The target was a Ferritin/DPS domain-containing protein.

Target sequence: MSDNVKEILNQVVATQGLLYTKLHQYHWYVKGPQFFSLHEEYEDLYKKTAEDFDEVAERLLIIGGHPYATLKEFIDNSIIEENTANTKLGEEETVRASVKDLKAYTDLLDKAVKLTDEEGDDVSNDLLIAVKTDVDEAIWMLQAFLGNEATDQVN

Starting minibinder sequence: DLFDRLMKAFKHYKKLKRPYDRARRRGAGRSPAGRRQLARDLRRVKRAFRRFKRVLAEYRRARRQ

A model of the two together, with the target as the first chain:
Amino acid sequence: MSDNVKEILNQVVATQGLLYTKLHQYHWYVKGPQFFSLHEEYEDLYKKTAEDFDEVAERLLIIGGHPYATLKEFIDNSIIEENTANTKLGEEETVRASVKDLKAYTDLLDKAVKLTDEEGDDVSNDLLIAVKTDVDEAIWMLQAFLGNEATDQVN
Amino acid sequence: DLFDRLMKAFKHYKKLKRPYDRARRRGAGRSPAGRRQLARDLRRVKRAFRRFKRVLAEYRRARRQ
Repeated sequence: MSDNVKEILNQVVATQGLLYTKLHQYHWYVKGPQFFSLHEEYEDLYKKTAEDFDEVAERLLIIGGHPYATLKEFIDNSIIEENTANTKLGEEETVRASVKDLKAYTDLLDKAVKLTDEEGDDVSNDLLIAVKTDVDEAIWMLQAFLGNEATDQVN
Repeated sequence: DLFDRLMKAFKHYKKLKRPYDRARRRGAGRSPAGRRQLARDLRRVKRAFRRFKRVLAEYRRARRQ
């Protein structure tokens, strides 16, 4: 059995663990004229991240892996980074920060989708496609808030 | 406001799409009853998606003005 699938799934788990906290930061500290809608969207996002996090971690267990399960492991193995300044951002800045992290996340998911396809792990592949689809839709909506197309760069 | 309408339409679409995707992934389509339920759910998902796209187009037009 390939360790590469286990490794990339665990990188996904770590990224989801950290993203969960970052989305809570945006949810708690977002301010501006679109507060209510963004507050609700960040809540939907962190709830969805938690659901996906559980599904990916449990899939990892089923295939004989060992999910990261501590905050230090999430920080050390995530492809996104903590940002202590997230509590001071205006609403548009929280959206840009979210899109930046979600784009890094969907790029990791894309690699995981390709790898699980190459390895013939259809069940992991199907799960990851479902997760990626929802992340890509979230990016699309948040980019629309910014007046961007889904694929536009953000600073 | 128009952004609030957009987010409500997106939320409604997600509320219908996510259970549909989960049921499909979990094999509901392997039985005739499950296939019929998936077909019903898909029609609702598609209707919600079309409404969301209409509101998105309105939002983009207003933002460009």

All structures and changes in binding described here were predicted by computation, and none was observed experimentally.

## Trial 1: Y13E

Y13E was inferior by the score to the starting design, which served as the first reference. Tyr13, in the binder's first helix, had rested against the target's Glu137 and hydrogen-bonded to it. The variant could not be placed reliably, but a carboxylate facing Glu137 would plausibly have been repelled.

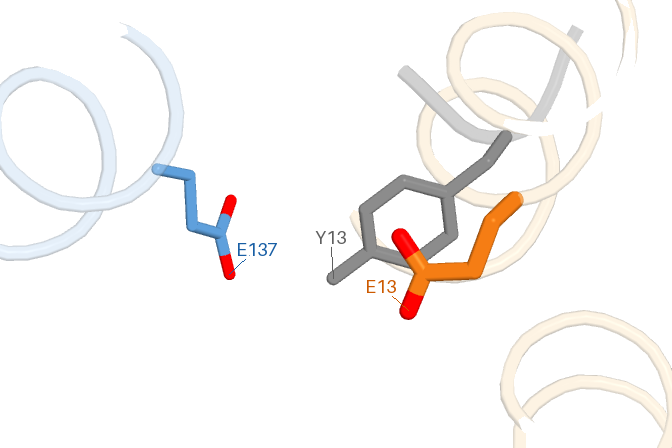
Y13E beside target Glu137, with the old side chain in gray, the new one in orange and the target's residues in blue. Here and below, any dashes link polar atoms that lie close in one sampled model; the discussion ignores those that don't recur across predictions.

## Trial 2: L6V and R25F

Together, L6V and R25F came out behind in the prediction. In the binder's first helix, Leu6 had leaned on target Met141, while Arg25 had grazed target Glu55, Asp126, Leu127 and Ala130. No dependable binding arrangement emerged, and the loss could not be assigned to either edit.

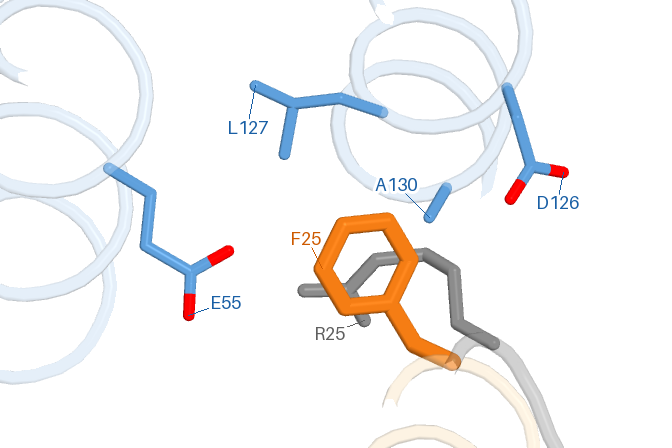
R25F with target Glu55, Asp126, Leu127 and Ala130.

## Trial 3: Y59K and R63E

Y59K with R63E left the prediction essentially unchanged, and neither was kept. In the second helix, Lys59 hydrogen-bonded to the backbone of target Ala144, replacing the tyrosine's contacts with target Phe145. Glu63 lost the arginine's hold on target Leu146 and only brushed Ala144 and Gly147. These contacts seemed dispensable, although new packing of binder Phe3 against target Met141 may have compensated.

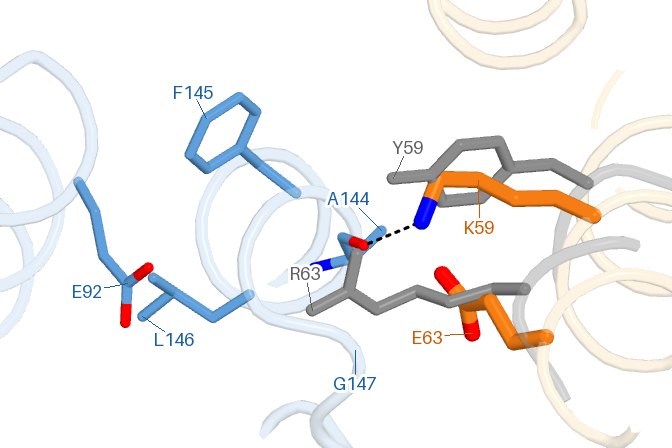
R63E and Y59K with target Glu92, Ala144, Phe145, Leu146 and Gly147.

## Trial 4: R25V

On its own, R25V was inferior to the reference by the score. The variant's position on the target was uncertain, and the arginine's faint contacts did not explain the loss. Its long, charged side chain may have suited the neighbourhood of target Glu55 and Asp126.

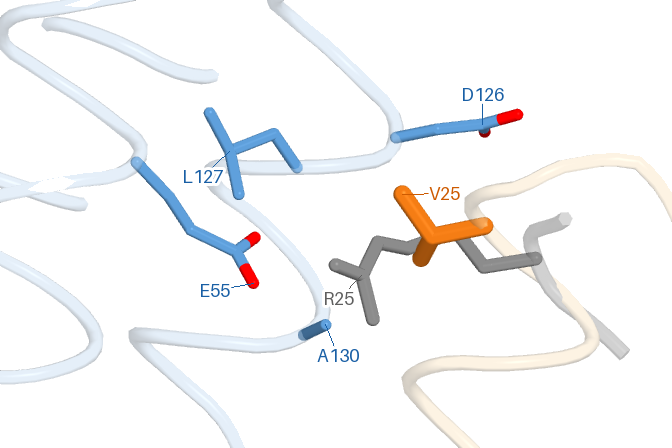
R25V near target Glu55, Asp126, Leu127 and Ala130.

## Trial 5: D4A and R18Y

The design carrying D4A and R18Y came out far ahead in the prediction and became the reference. Ala4 gave up a hydrogen bond to target Ser37. Further along the first helix, Tyr18 lost the arginine's salt bridge to target Asp44 but lay against both Lys48 and Asp134 of the target.

Binder Lys11 now paired with Asp44, and binder Arg22 with target Glu51. Meanwhile, binder Lys17 lost its contacts with target Glu137, and binder Arg63 its packing against target Leu146. Adding a broad ring and removing a negative charge near an acidic surface could both have helped, but neither edit was tested alone.

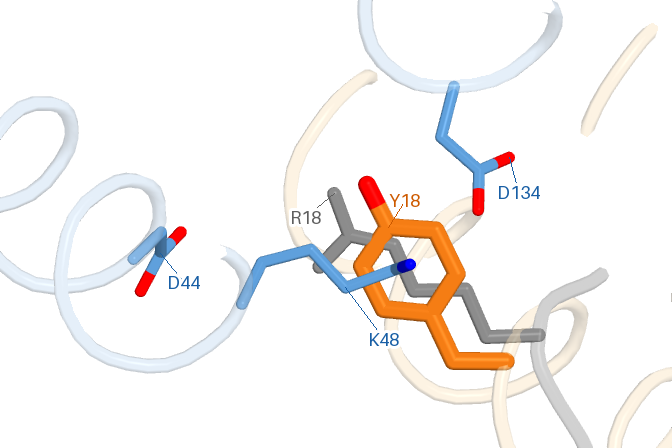
R18Y among target Asp44, Lys48 and Asp134.

## Trial 6: F10Y

F10Y was about level with the reference by the score and was not retained. The ring, in the first helix, still met target Glu41 and Met141 but exchanged packing against Glu137 for a hydrogen bond to the backbone of target Ala138. The site apparently accommodated a hydroxyl without net benefit.

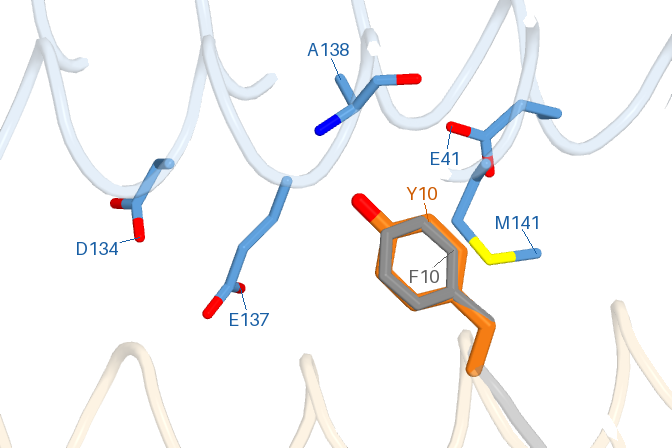
F10Y with target Glu41, Asp134, Glu137, Ala138 and Met141.

## Trial 7: F3R and M7R

Combining F3R and M7R put the design far behind in the prediction. Early in the first helix, Phe3 had nestled among target Gln34, Ser37, Leu38 and Phe145, and Met7 had covered target Ser37, Glu41 and Met141. The variant had no reliable placement. Burying charge on this partly hydrophobic patch was probably costly, though each edit's share was unknown.

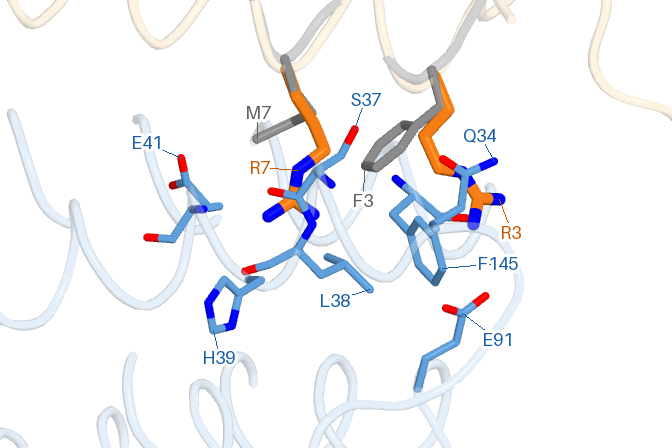
F3R and M7R laid onto the earlier design's pose, with target Gln34, Ser37, Leu38, His39, Glu41, Glu91 and Phe145.

## Trial 8: R25K

By the score, R25K was inferior. In the current reference, binder Arg25 formed a salt bridge with target Glu55, and lysine did the same, so the contacts left the difference unexplained. Taken with the valine result, this suggested a preference for arginine's reach or guanidinium group beyond charge alone.

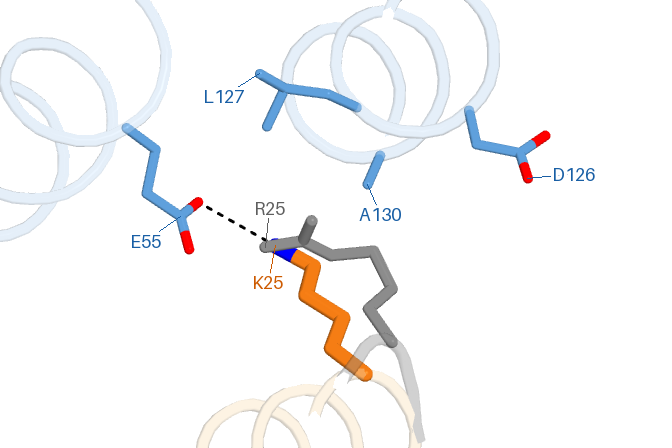
R25K beside target Glu55, Asp126, Leu127 and Ala130.

## Trial 9: K11M and R60K

K11M and R60K together came out roughly even with the reference, which stayed in place. Met11, in the first helix, replaced a salt bridge to target Asp44 with packing along target Glu40, Glu41 and Asp44. Lys60, in the second, preserved the ion pair with target Glu149. The flexible methionine may have recovered through surface contact what it lost in charge.

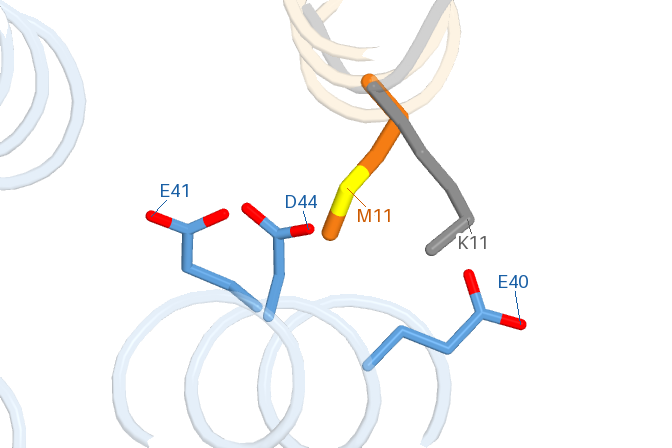
K11M with target Glu40, Glu41 and Asp44.

## Trial 10: L6M

L6M made no appreciable difference to the score and was not carried forward. Methionine sat against target Met141 as leucine had, suggesting that either hydrophobic side chain could supply this contact.

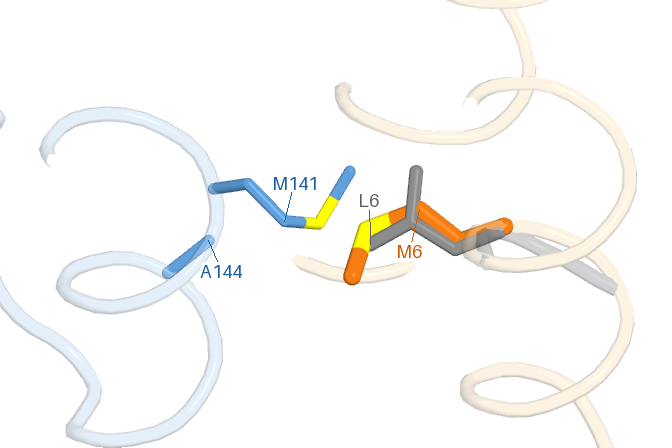
L6M next to target Met141 and Ala144.

## Trial 11: D1N

D1N was superior by the score and entered the reference. At the binder's N-terminus, Asp1 had hydrogen-bonded to Gln34 in a target loop, whereas Asn1 scarcely reached it. Binder Tyr59 also gained a hydrogen bond to the backbone of target Ala144 and lost packing against Phe145. These shifts offered no clear explanation, but shedding a negative charge may have suited the acidic target.

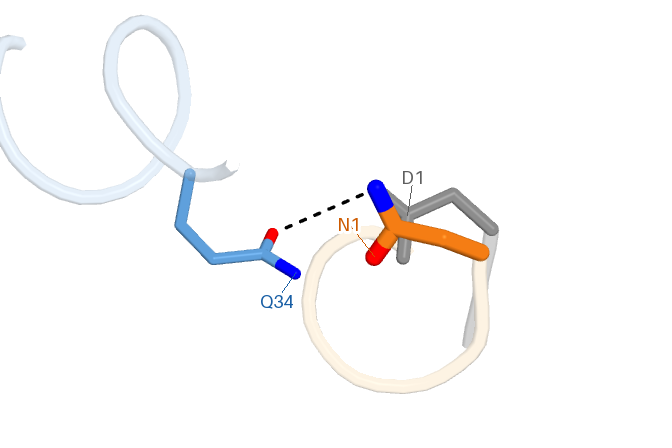
D1N beside target Gln34.

## Trial 12: K11Y

With K11Y, the design came out far behind the new reference. Tyrosine touched target Asp44 but could not reproduce the lysine's salt bridge. Nearby, binder Lys14 switched from target Glu41 and Asp44 to Asp134 and Glu137. Because methionine had been tolerated at position 11 alongside R60K, the bulky ring and this rearrangement were likelier causes than lost charge alone.

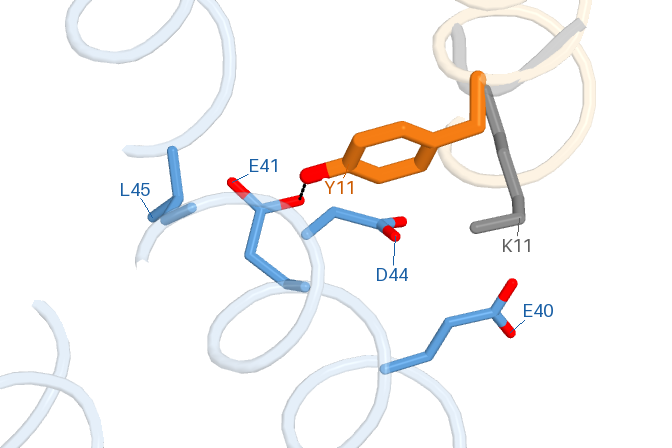
K11Y with target Glu40, Glu41, Asp44 and Leu45.

## Trial 13: F3W and K14R

The pair F3W and K14R was inferior by the score. Trp3 retained contact with target Gln34 and Phe145 and hydrogen-bonded to Ser37, but no longer packed against Leu38. Arg14 kept the salt bridges to target Glu41 and Asp44. Binder Met7 lost its packing with target Met141, and binder Phe10 with Glu41. The larger indole may have disturbed its neighbours, although K14R could not be excluded as a cause.

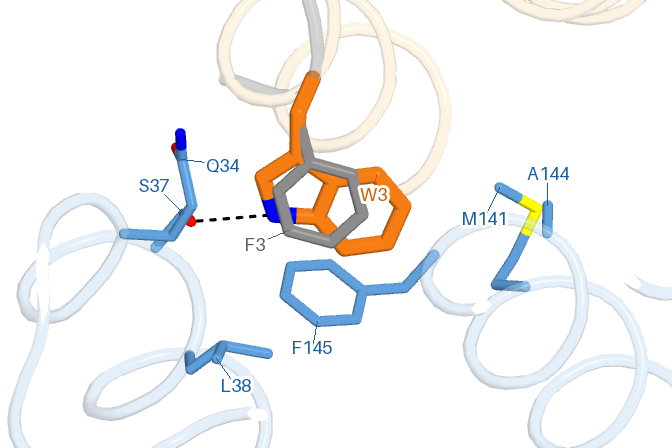
F3W among target Gln34, Ser37, Leu38, Met141, Ala144 and Phe145.

## Trial 14: F10L

F10L fell far behind in the prediction. Phenylalanine had spanned target Glu41, Glu137 and Met141, whereas leucine reached only Met141, and two contacts from the binder's second helix also disappeared. Since tyrosine had been tolerated, the site appeared to need the breadth of an aromatic ring.

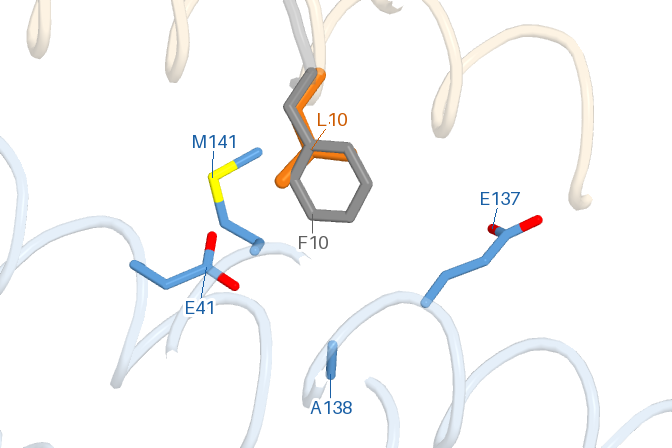
F10L with target Glu41, Glu137, Ala138 and Met141.

## Trial 15: M7I

M7I proved inferior by the score. Isoleucine met the same target residues, Ser37, Glu41 and Met141, but binder Lys14 again moved to target Asp134 and Glu137, and binder Leu56 lost its packing against Met141. Branching close to the backbone may have shifted the fit where the pliable methionine had adapted.

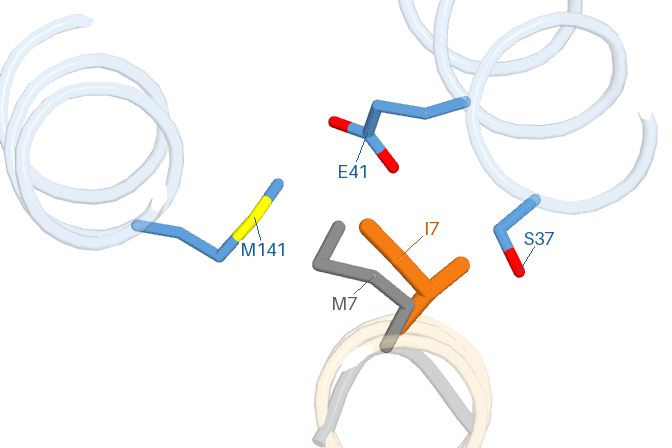
M7I against target Ser37, Glu41 and Met141.

## Trial 16: K17H

K17H came out behind the reference. In the first helix, the lysine's salt bridge to target Asp134 became a hydrogen bond from histidine. This shorter, mostly neutral side chain was probably a poorer partner for the carboxylate, and a new ion pair between binder Arg26 and target Glu55 did not make up the difference.

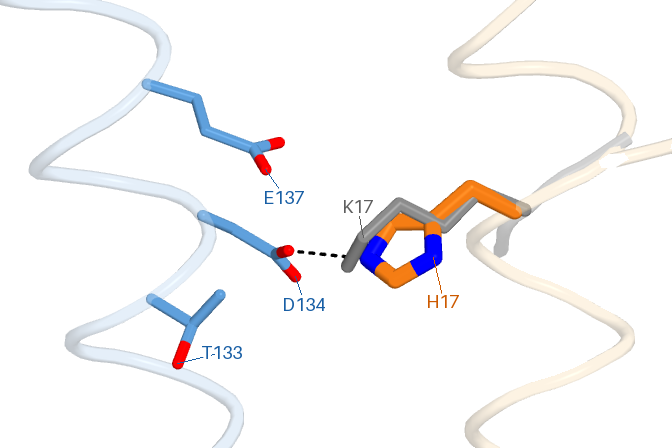
K17H near target Thr133, Asp134 and Glu137.

## Trial 17: F52V

F52V came out ahead in the prediction and was kept. From the second helix, valine contacted target Trp140 and Met141 as phenylalanine had. Binder Tyr59 regained its packing against target Phe145 while losing its hydrogen bond to Ala144, and binder Leu56 drew away from Met141. The smaller side chain may have let the helix settle more comfortably over the bulky Trp140.

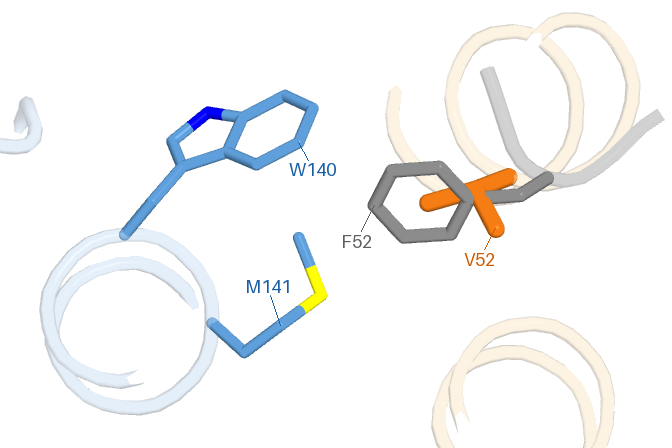
F52V beside target Trp140 and Met141.

## The resulting design and the target's preferences

The best design overall carried D1N, D4A, R18Y and F52V. It was far superior to the start by the score, and its interface was predicted with confidence.

Final sequence: NLFARLMKAFKHYKKLKYPYDRARRRGAGRSPAGRRQLARDLRRVKRAFRRVKRVLAEYRRARRQ

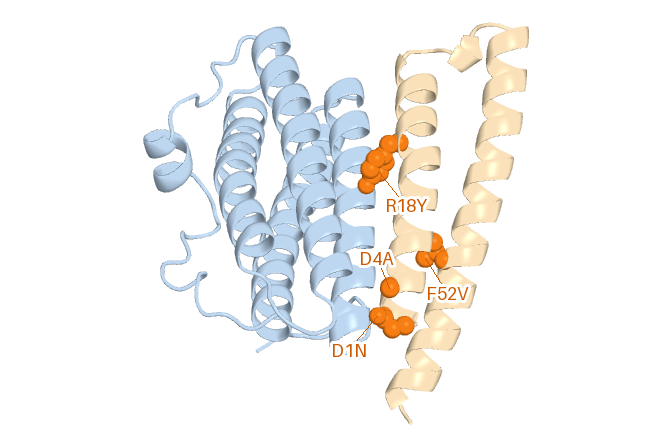
The final complex, with the target in pale blue, the binder in pale orange and side chains that differ from the start as orange spheres.

The predictions favored a hydrophobic core over target Leu38, Trp140, Met141 and Phe145. On the binder's first helix, this meant phenylalanine at position 3, leucine or methionine at 6, methionine at 7 and an aromatic ring at 10. On the second, Phe49, Val52 and Leu56 covered target Trp140, with valine preferred to phenylalanine at 52.

Around that core, they favored basic and hydrogen-bonding side chains facing the target's acids. Binder Lys11 and Lys14 met target Asp44, with Lys14 also reaching Glu41, while binder Tyr13, Lys17 and Arg25 engaged target Glu137, Asp134 and Glu55, respectively. Neutral asparagine was preferred at binder position 1, as was the combination of Ala4 and Tyr18. Positions 59, 60 and 63 tolerated the paired edits tried.

The changes to avoid, as modelled, were glutamate at binder position 13, leucine at 10, tyrosine at 11, isoleucine at 7, histidine at 17 and valine or lysine at 25. Arginines at both 3 and 7 were strongly disfavored, and the pairs L6V with R25F and F3W with K14R also lowered predicted binding.